# Designing a minibinder for a bacterial universal stress protein

How does a small protein hold on to a surface that offers several kinds of chemistry at once? The target is a universal stress protein from Myxococcota. The site combines an exposed β-strand edge, a helical face with small and greasy patches, and scattered charges of both signs. A binder has to pair with the strand, cover the greasy patches and match the charges, all with one 64-residue chain. Structures and outcomes alike are computed here, by structure prediction; nothing is measured.

Target sequence: MRRIEMILVPIDFGPPSDHALDFAVDLAESLDAKVHVISAFQLPIVGFPDGVLVASADVATRLVQSTEAALKRAAERHRDRKVVLTTHIEQGDPREVILSVAKDVRADLIVMGTHGRKGLARALVGSVAEAVLRTAEVPVVTVH

Starting design: MKIEKTDKEIEISYKPGDEEAMKKAFKLAQEIAKKNPEYDRLSVISEYDRKGPIRSVIRLKKRN

Computed backbone of the complex, before any changes:
């Protein structure tokens, strides 16, 4: 029987992802598991010959600072819980980086919201959740 | 701020919870990535317990 020791939670700070984190923390505390939270960001394409976007370097820095602050607040919301929480800020397409981080941390379970911040009507699963459900090599729990 | 390098990654550790330290570490990571294009994945990682952040790192990894 496979034990759940590492839970990965993608988060974009909308209600479904916040609910997914709450559920994952409850589950992790019950199972004595650790929680990894991942927030992914993509930068707009700004053309520079050397591949480093100098103008967007300041934008990337501000985005990372803002994201770290949001992740810190999420961690503080659960500070009274007996769960170690590790946050990951990743640059790239969330459909790809969620699976990459799941492999890196050897996640046993992915817990995620059904939609992101700008999800469609409640009848549809968001594109990130759909991609993860189709391709993940571990169980995925979706939370509304 | 501490820098560690292995075959596949560079890890920059900085004072947990320190916004200015994070900014400096992130800018250094961007400069390293610019000069070393084989490192194309950048991650900002923080670990939290009941008392707050206990570990903060920026990690550069080589593409698979």
């Amino acid at each position: 029987m496979r034990r759940i020791e590492m839970i990965l939670v993608p988060i974009d700070f909308g209600p479904p992802s916040d609910h997914a984190l709450d559920f994952a923390v409850d589950l992790a505390e019950s199972l004595d598991a650790k929680v990894h939270v991942i927030s992914a960001f993509q930068l707009p394409i700004v053309g520079f010959p050397d591949g480093v976007l100098v103008a967007s370097a300041d934008v990337a820095t501000r985005l990372v600072q803002s994201t770290e602050a949001a992740l810190k607040r999420a961690a503080e919301r659960h500070r009274d819980r007996k769960v170690v929480l590790t946050t990951h800020i990743e640059q790239g397409d969330p459909r790809e980086v969620i699976l990459s981080v799941a492999k890196d941390v050897r996640a046993d379970l992915i817990v995620m919201g059904t939609h992101g911040r700008k999800g469609l009507a409640r009848a549809l699963v968001g594109s990130v959740a759909e991609a993860v459900l189709r391709t993940a090599e571990v169980p995925v729990v979706t939370v509304h | 701020m501490k820098i560690e390098k292995t075959d596949k990654e560079i890890e920059i550790s900085y004072k947990p919870g320190d916004e200015e330290a994070m900014k400096k570490a992130f800018k250094l990571a961007q400069e390293i990535a610019k000069k070393n294009p084989e490192y194309d994945r950048l991650s900002v990682i923080s670990e939290y317990d009941r008392k707050g952040p206990i570990r903060s790192v920026i990690r550069l990894k080589k593409r698979n």

The starting binder lays strand 3 (R41 to Y48) along target residues L85 to Q91. Its helix 1 places M22 and F26 against the target's A60, T61, V64 and Q65. R41 and K61 form salt bridges with the target's D104, and R41 also reaches E90. This design is the first running best.

## 1. Positions 30, 48 and 50

What if the binder takes Q to W at position 30, Y to E at position 48 and R to E at position 50? Together, these substitutions are predicted to be deleterious, so the running best stays. In helix 1, W30 gains packing against the target's A57 and A60. In strand 3, Y48 had packed on K72, A75 and T87 and hydrogen-bonded to E68; E48 keeps only its backbone pairing with L85. Position 50, in a loop, has loose contacts either way. Losing the aromatic ring at 48 is a likely cost, though three changes are mixed.

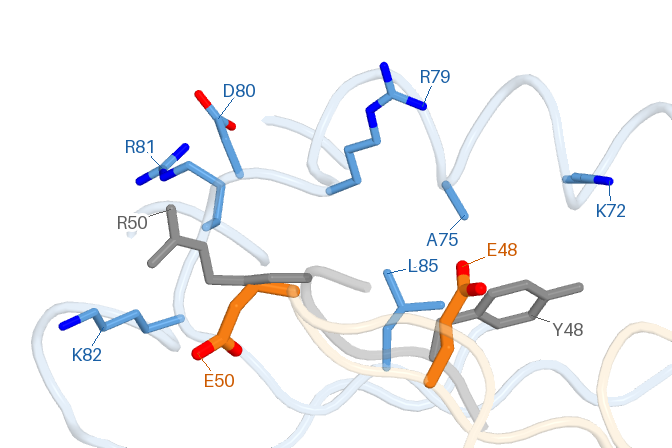
Y to E at position 48 and R to E at position 50, near target residues K72, A75 and R79 to K82, with the old side chains gray, the new ones orange and the target's residues blue. Throughout, dashed lines are the polar contacts of just the one model drawn; the text goes by what most predictions agree on, which may be fewer bonds.

## 2. Positions 22 and 47

How does the running best respond to M to V at position 22 and E to L at position 47? It becomes less likely to bind, by the model, and neither substitution is kept. The binder shifts on the surface. M22, on helix 1, had packed on the target's V64 and Q65, while V22 makes no steady contact. L47, on strand 3, loses E47's packing on V84, and R41 loses its salt bridges with E90 and D104. The shorter V22 may simply reach less far.

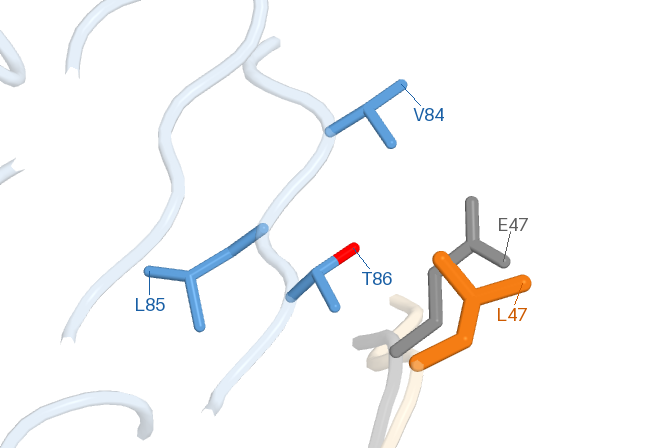
E to L at position 47, with target residues V84, L85 and T86.

## 3. Positions 19, 47 and 50

And E to A at position 19, E to N at position 47 and R to Y at position 50? The trio is expected to be a weaker binder, and the running best is unchanged. On helix 1, the backbone of A19 now hydrogen-bonds to the target's Q65. N47 trades packing on V84 for a hydrogen bond to T86, and Y50 touches R79 only loosely. Meanwhile S46 and Y48 both lose hydrogen bonds to E68. The new polar contacts may not repay those losses, but no single substitution can be blamed.

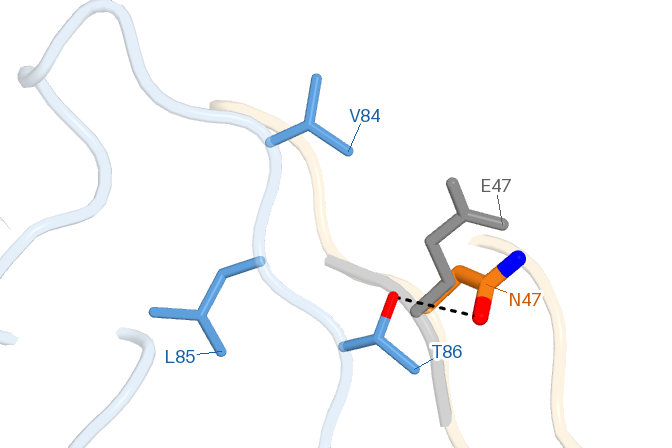
E to N at position 47, with target residues V84, L85 and T86.

## 4. Positions 44 and 50

Can strand 3 accept V to W at position 44, alongside R to Y at position 50? This pair is predicted to destabilize the complex strongly, and it is dropped. W44 keeps V44's backbone pairing with the target's I89 and adds packing on F41 and V64. However, F26 on the neighboring helix loses T61 and V64 and moves onto A57, and Y48 loses its hydrogen bond to E68. The bulk of W probably crowds F26 away, although Y50 changes too.

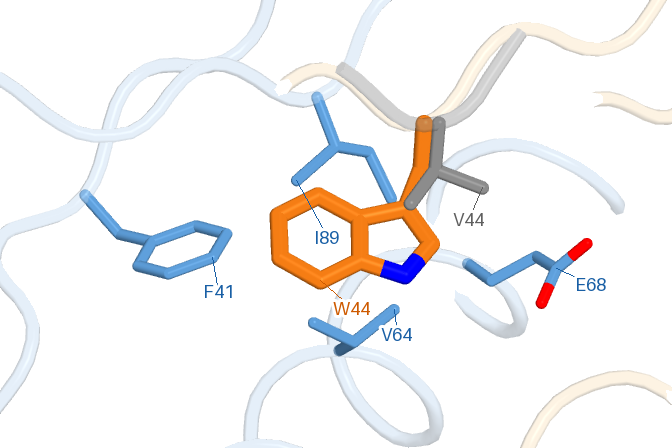
V to W at position 44, with target residues F41, V64, E68 and I89.

## 5. Positions 26 and 48

What do F to H at position 26 and Y to L at position 48 do together? The model makes this a much weaker binder, so the running best holds. F26 had packed on the target's A60, T61 and V64; H26 keeps only V64. L48 retains the backbone pairing with L85 but loses the packing on K72, A75 and T87, along with the hydrogen bond to E68. Two aromatic contacts shrink at once, which plausibly explains the size of the drop without dividing it between them.

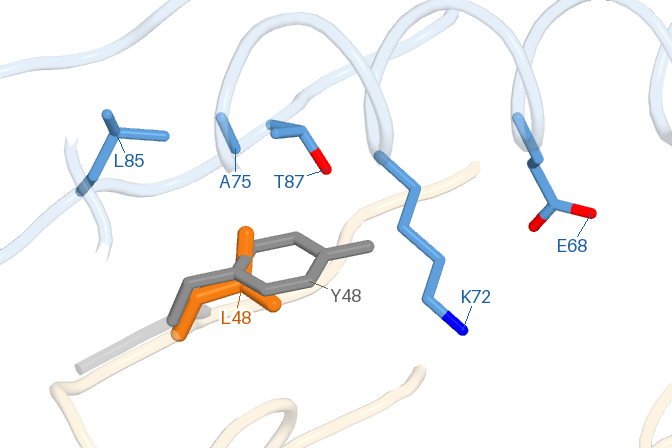
Y to L at position 48, with target residues E68, K72, A75, L85 and T87.

## 6. Positions 47 and 58

What about E to K at position 47 with I to V at position 58? This pair is predicted to be beneficial, and both substitutions carry forward into the running best. K47 still packs on the target's V84, as E47 did. Position 58, on strand 4, has no steady target contact before or after. The contacts therefore don't explain the gain, and the two changes are not separated.

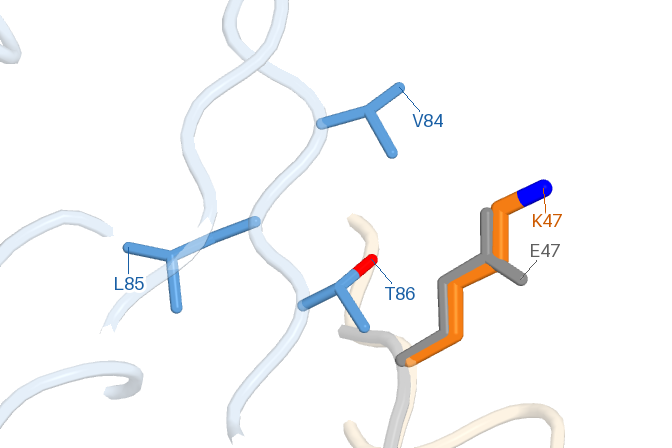
E to K at position 47, with target residues V84, L85 and T86.

## 7. Positions 43 and 47

Starting from that new running best, what follows from S to A at position 43 and K back to E at position 47? The change is predicted to be neutral, and the running best keeps S43 and K47. On strand 3, A43 replaces a hydrogen bond to the target's E90 with packing on the same residue. E47 packs on V84 just as K47 does. Either side chain seems tolerable at 47, so the previous gain can't be pinned on the lysine's charge.

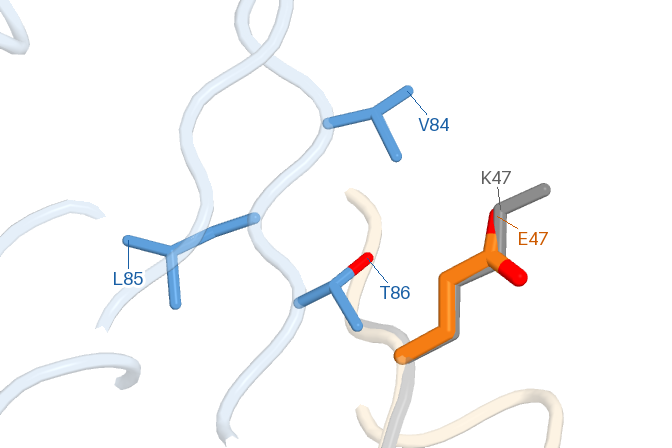
K to E at position 47, with target residues V84, L85 and T86.

## 8. Positions 23 and 45

Does the interface accept K to R at position 23 and I to N at position 45? By the model it is far less likely to bind, and neither is kept. On helix 1, R23 holds its packing on the target's Q65 but loses T61. In the middle of strand 3, I45 had packed on H88; N45 hydrogen-bonds to H88 instead. S43 also loses its bond to E90. A polar side chain is probably a poor substitute for a greasy one here.

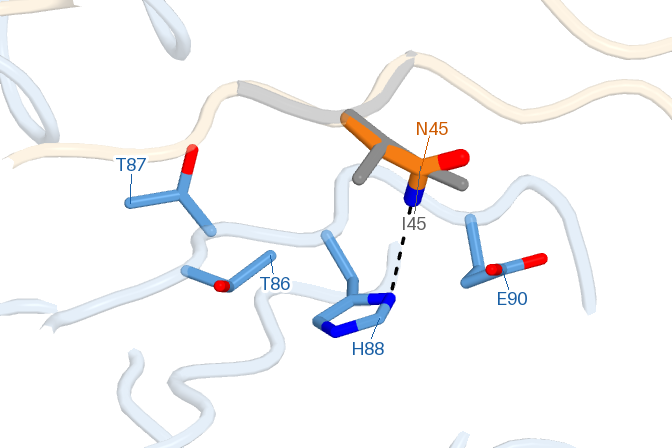
I to N at position 45, with target residues T86, T87, H88 and E90.

## 9. Positions 45 and 47

Suppose position 45 stays greasy, with I to L, while position 47 goes from K to H. The pair is predicted to be deleterious, and the running best remains. L45 still packs on the target's H88. H47 leaves V84 to pack on and hydrogen-bond to T86, and the backbone of S46 loses one hydrogen bond to T87. The disturbance around 47 may matter, but the two substitutions aren't isolated.

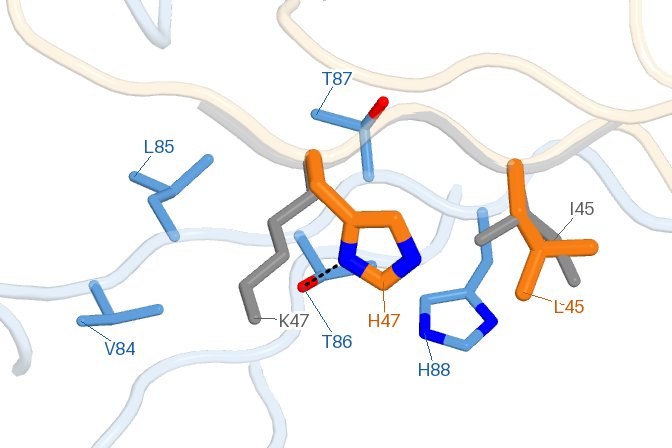
K to H at position 47 and I to L at position 45, with target residues V84 to H88.

## 10. Positions 46 and 48

What if S to V at position 46 joins Y to F at position 48, which removes only a hydroxyl? The combination is expected to be a far weaker binder and is not carried forward. The modelled pose is different: position 46 now pairs with the target's I89 instead of T87, and position 48 with T87 instead of L85. F48 still packs on K72 and T87. Greasier side chains may favor this slipped pairing, so keeping an aromatic ring at 48 is not enough by itself.

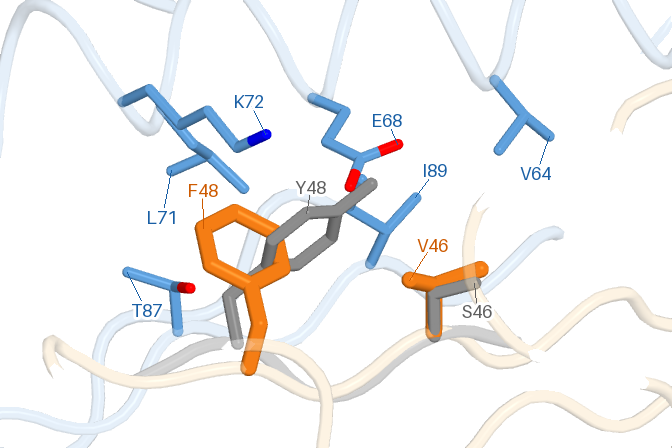
Y to F at position 48 and S to V at position 46, with the old binder laid onto the new pose and target residues V64, E68, L71, K72, T87 and I89.

## 11. Positions 26 and 46

How does S to V at position 46 behave beside F to K at position 26? The pair is predicted to destabilize the complex, leaving the running best as it was. V46 keeps both backbone hydrogen bonds to the target's T87 this time. K26 swaps packing on A60, T61 and V64 for a salt bridge with E68, and M22 loses V64 and Q65. One charge pair probably doesn't repay the lost greasy contact.

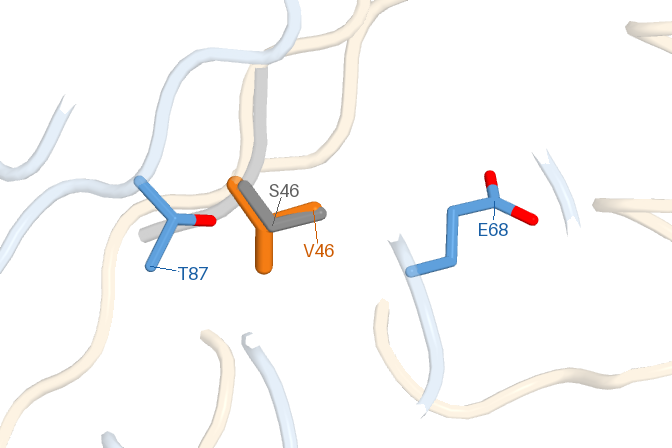
S to V at position 46, with target residues E68 and T87.

## 12. Positions 45 and 50

Is there room for I to Y at position 45, with R to I at position 50? The model calls the result much less likely to bind, and the running best stands. Y45 packs on the target's T86 as well as H88, so local contact grows. Yet R41 loses its salt bridges with E90 and D104, while K61 turns to E90. The larger side chain may disturb its surroundings, though I50 could contribute.

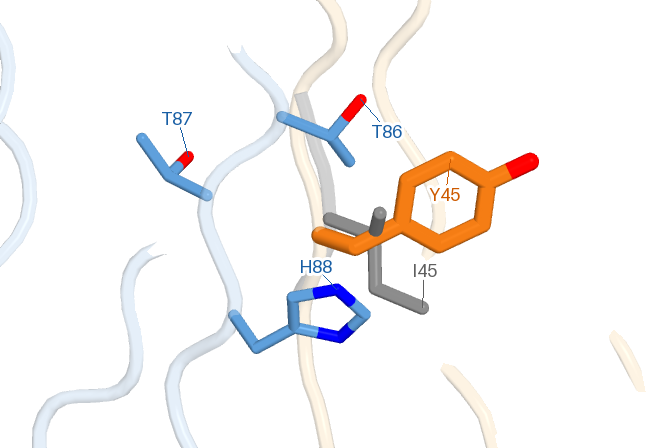
I to Y at position 45, with target residues T86, T87 and H88.

## 13. Positions 45 and 61

What happens with a smaller side chain, I to V at position 45, plus K to W at position 61? This is predicted to be deleterious, and both are set aside. V45 still packs on the target's H88. On strand 4, K61 had formed a salt bridge with D104, whereas W61 finds no steady contact. The lost charge pair is a likely contributor.

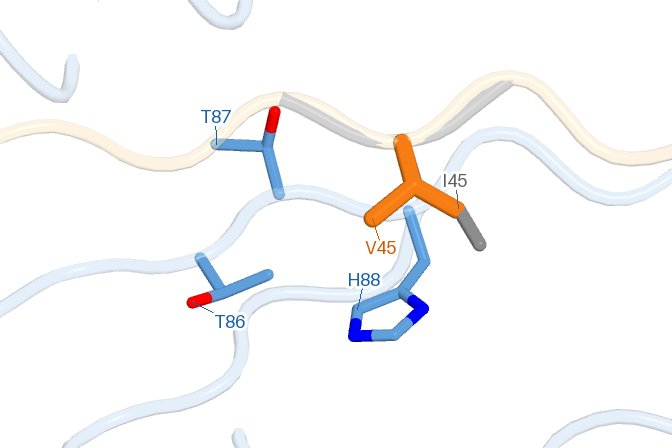
I to V at position 45, with target residues T86, T87 and H88.

## 14. Positions 22 and 48

And M to V at position 22 with Y to M at position 48? Expect a much weaker binder, according to the model; the running best is untouched. The pose shifts again. V22 exchanges the target's V64 and Q65 for T61. M48 packs on K72 alone, without A75 or T87, and R41 loses D104. Flexible M probably covers this patch less well than a ring does.

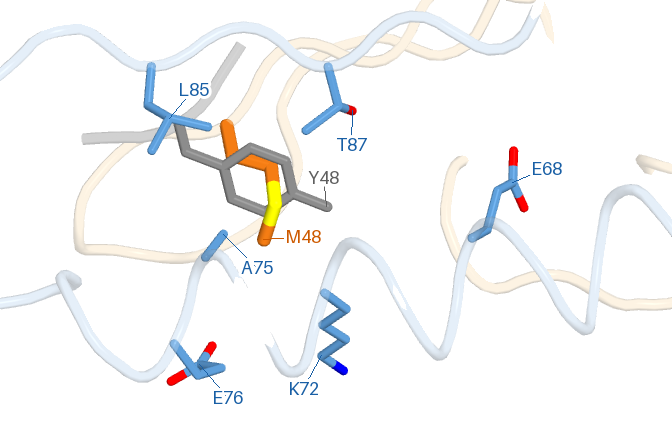
Y to M at position 48, with target residues E68, K72, A75, L85 and T87.

## 15. Positions 43 and 45

Can strand 3 carry S to E at position 43 and I to P at position 45? The pair is predicted to be strongly deleterious and goes no further. The model doesn't settle on a placement it can trust, so there are no new contacts to interpret. Proline is a known strand breaker, and E43 would put a negative charge near the target's E90; either could hurt.

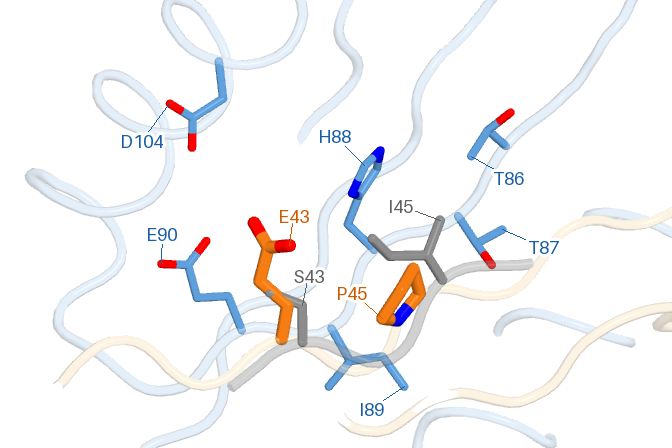
S to E at position 43 and I to P at position 45, with target residues T86 to E90 and D104.

## 16. Positions 19, 26 and 42

What do E to S at position 19, F to N at position 26 and L to Y at position 42 add up to? A weaker binder, by prediction, so nothing is carried forward. Y42 gains packing on the target's F41 and V64 and pairs with Q91 through its backbone. N26, however, loses every steady contact F26 had, and S19 loses a hydrogen bond to Q65. The small polar N probably leaves the greasy patch uncovered.

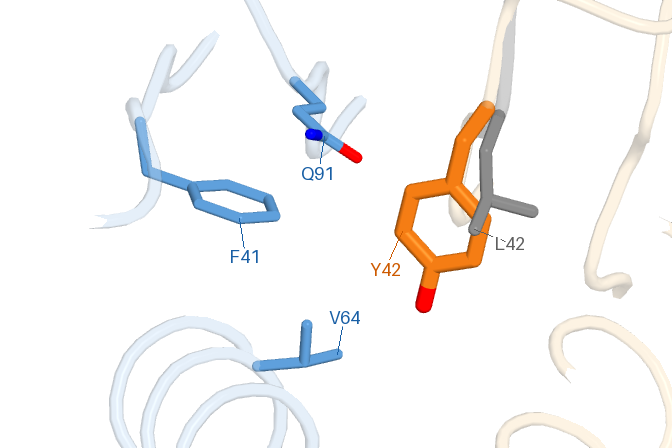
L to Y at position 42, with target residues F41, V64 and Q91.

## 17. Positions 22, 33 and 53

How about M to L at position 22, A to K at position 33 and P to I at position 53? The trio is predicted to stabilize the complex, and all three join the running best. L22 packs on the target's V64 and Q65, and now E68. K33, on helix 1, makes no steady contact, and I53, in a loop, only grazes E68. R50 gains packing on K82 and a backbone hydrogen bond to R79. L22 fits its patch well, but its share of the gain is not isolated.

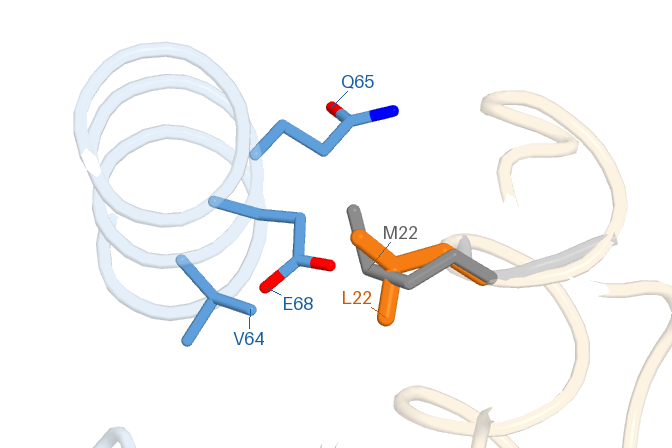
M to L at position 22, with target residues V64, Q65 and E68.

## 18. Positions 43 and 56

Does S to A at position 43 matter when paired with S to A at position 56? It is predicted to be neutral, so the running best keeps both serines. A43 again packs on the target's E90 instead of hydrogen-bonding to it. Position 56, on strand 4, has no steady contact either way. The hydrogen bond from S43 appears to add little.

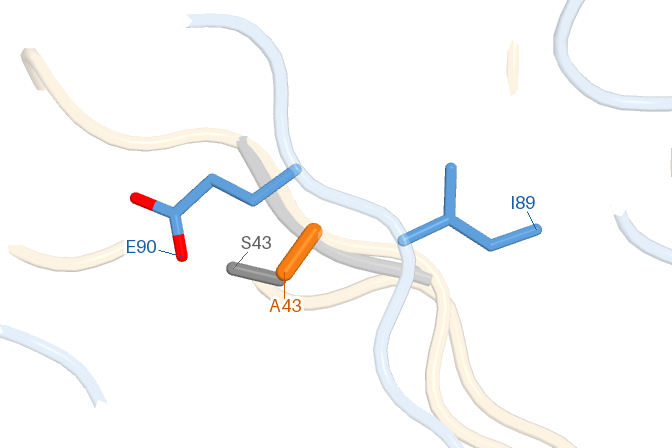
S to A at position 43, with target residues I89 and E90.

## The overall best

The overall best is the running best from round 17, with L22, K33, K47, I53 and V58. It is predicted to be a far stronger binder than the starting design.

Final design: MKIEKTDKEIEISYKPGDEEALKKAFKLAQEIKKKNPEYDRLSVISKYDRKGIIRSVVRLKKRN

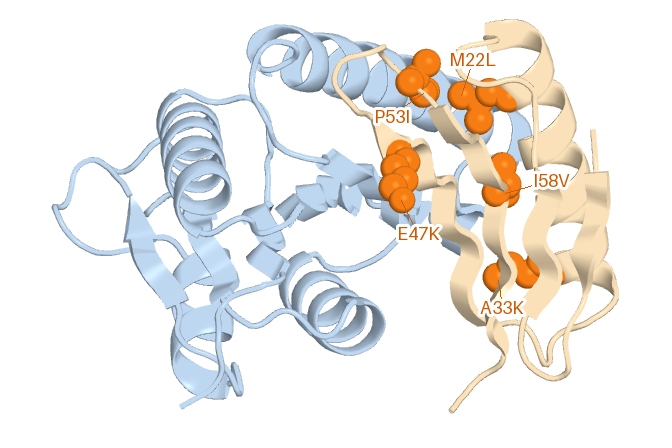
The whole final complex, target pale blue and binder pale orange, with the side chains that differ from the start as orange spheres.

## What this target wants from a binder

The predictions favor a greasy anchor on helix 1. F at position 26 covers the target's A60, T61 and V64, and H, K and N there all appear in weaker designs. At 22, L or M reaches V64 and Q65; V does so in neither of its rounds.

On strand 3, the predictions favor keeping Y at 48, over K72, A75, L85 and T87. E, L, F and M all come with losses, though always beside other substitutions. I at 45, against H88, follows the same pattern: N, L, Y, V and P all fall in losing combinations. V at 44 suits its place better than bulky W appears to, and S at 46 looks safer than V.

Charge belongs where it finds a partner: R41 with E90 and D104, K61 with D104, K27 with D58. Position 47 tolerates K or E, while L, N and H accompany weaker predictions. Position 43 accepts S or A.

What to avoid, then, is polar or charged replacements at 26 and 45, oversized side chains at 44 and 45, and anything that makes strand 3 slip along the target's edge. Since most substitutions were tested in company, these are leanings, not rules.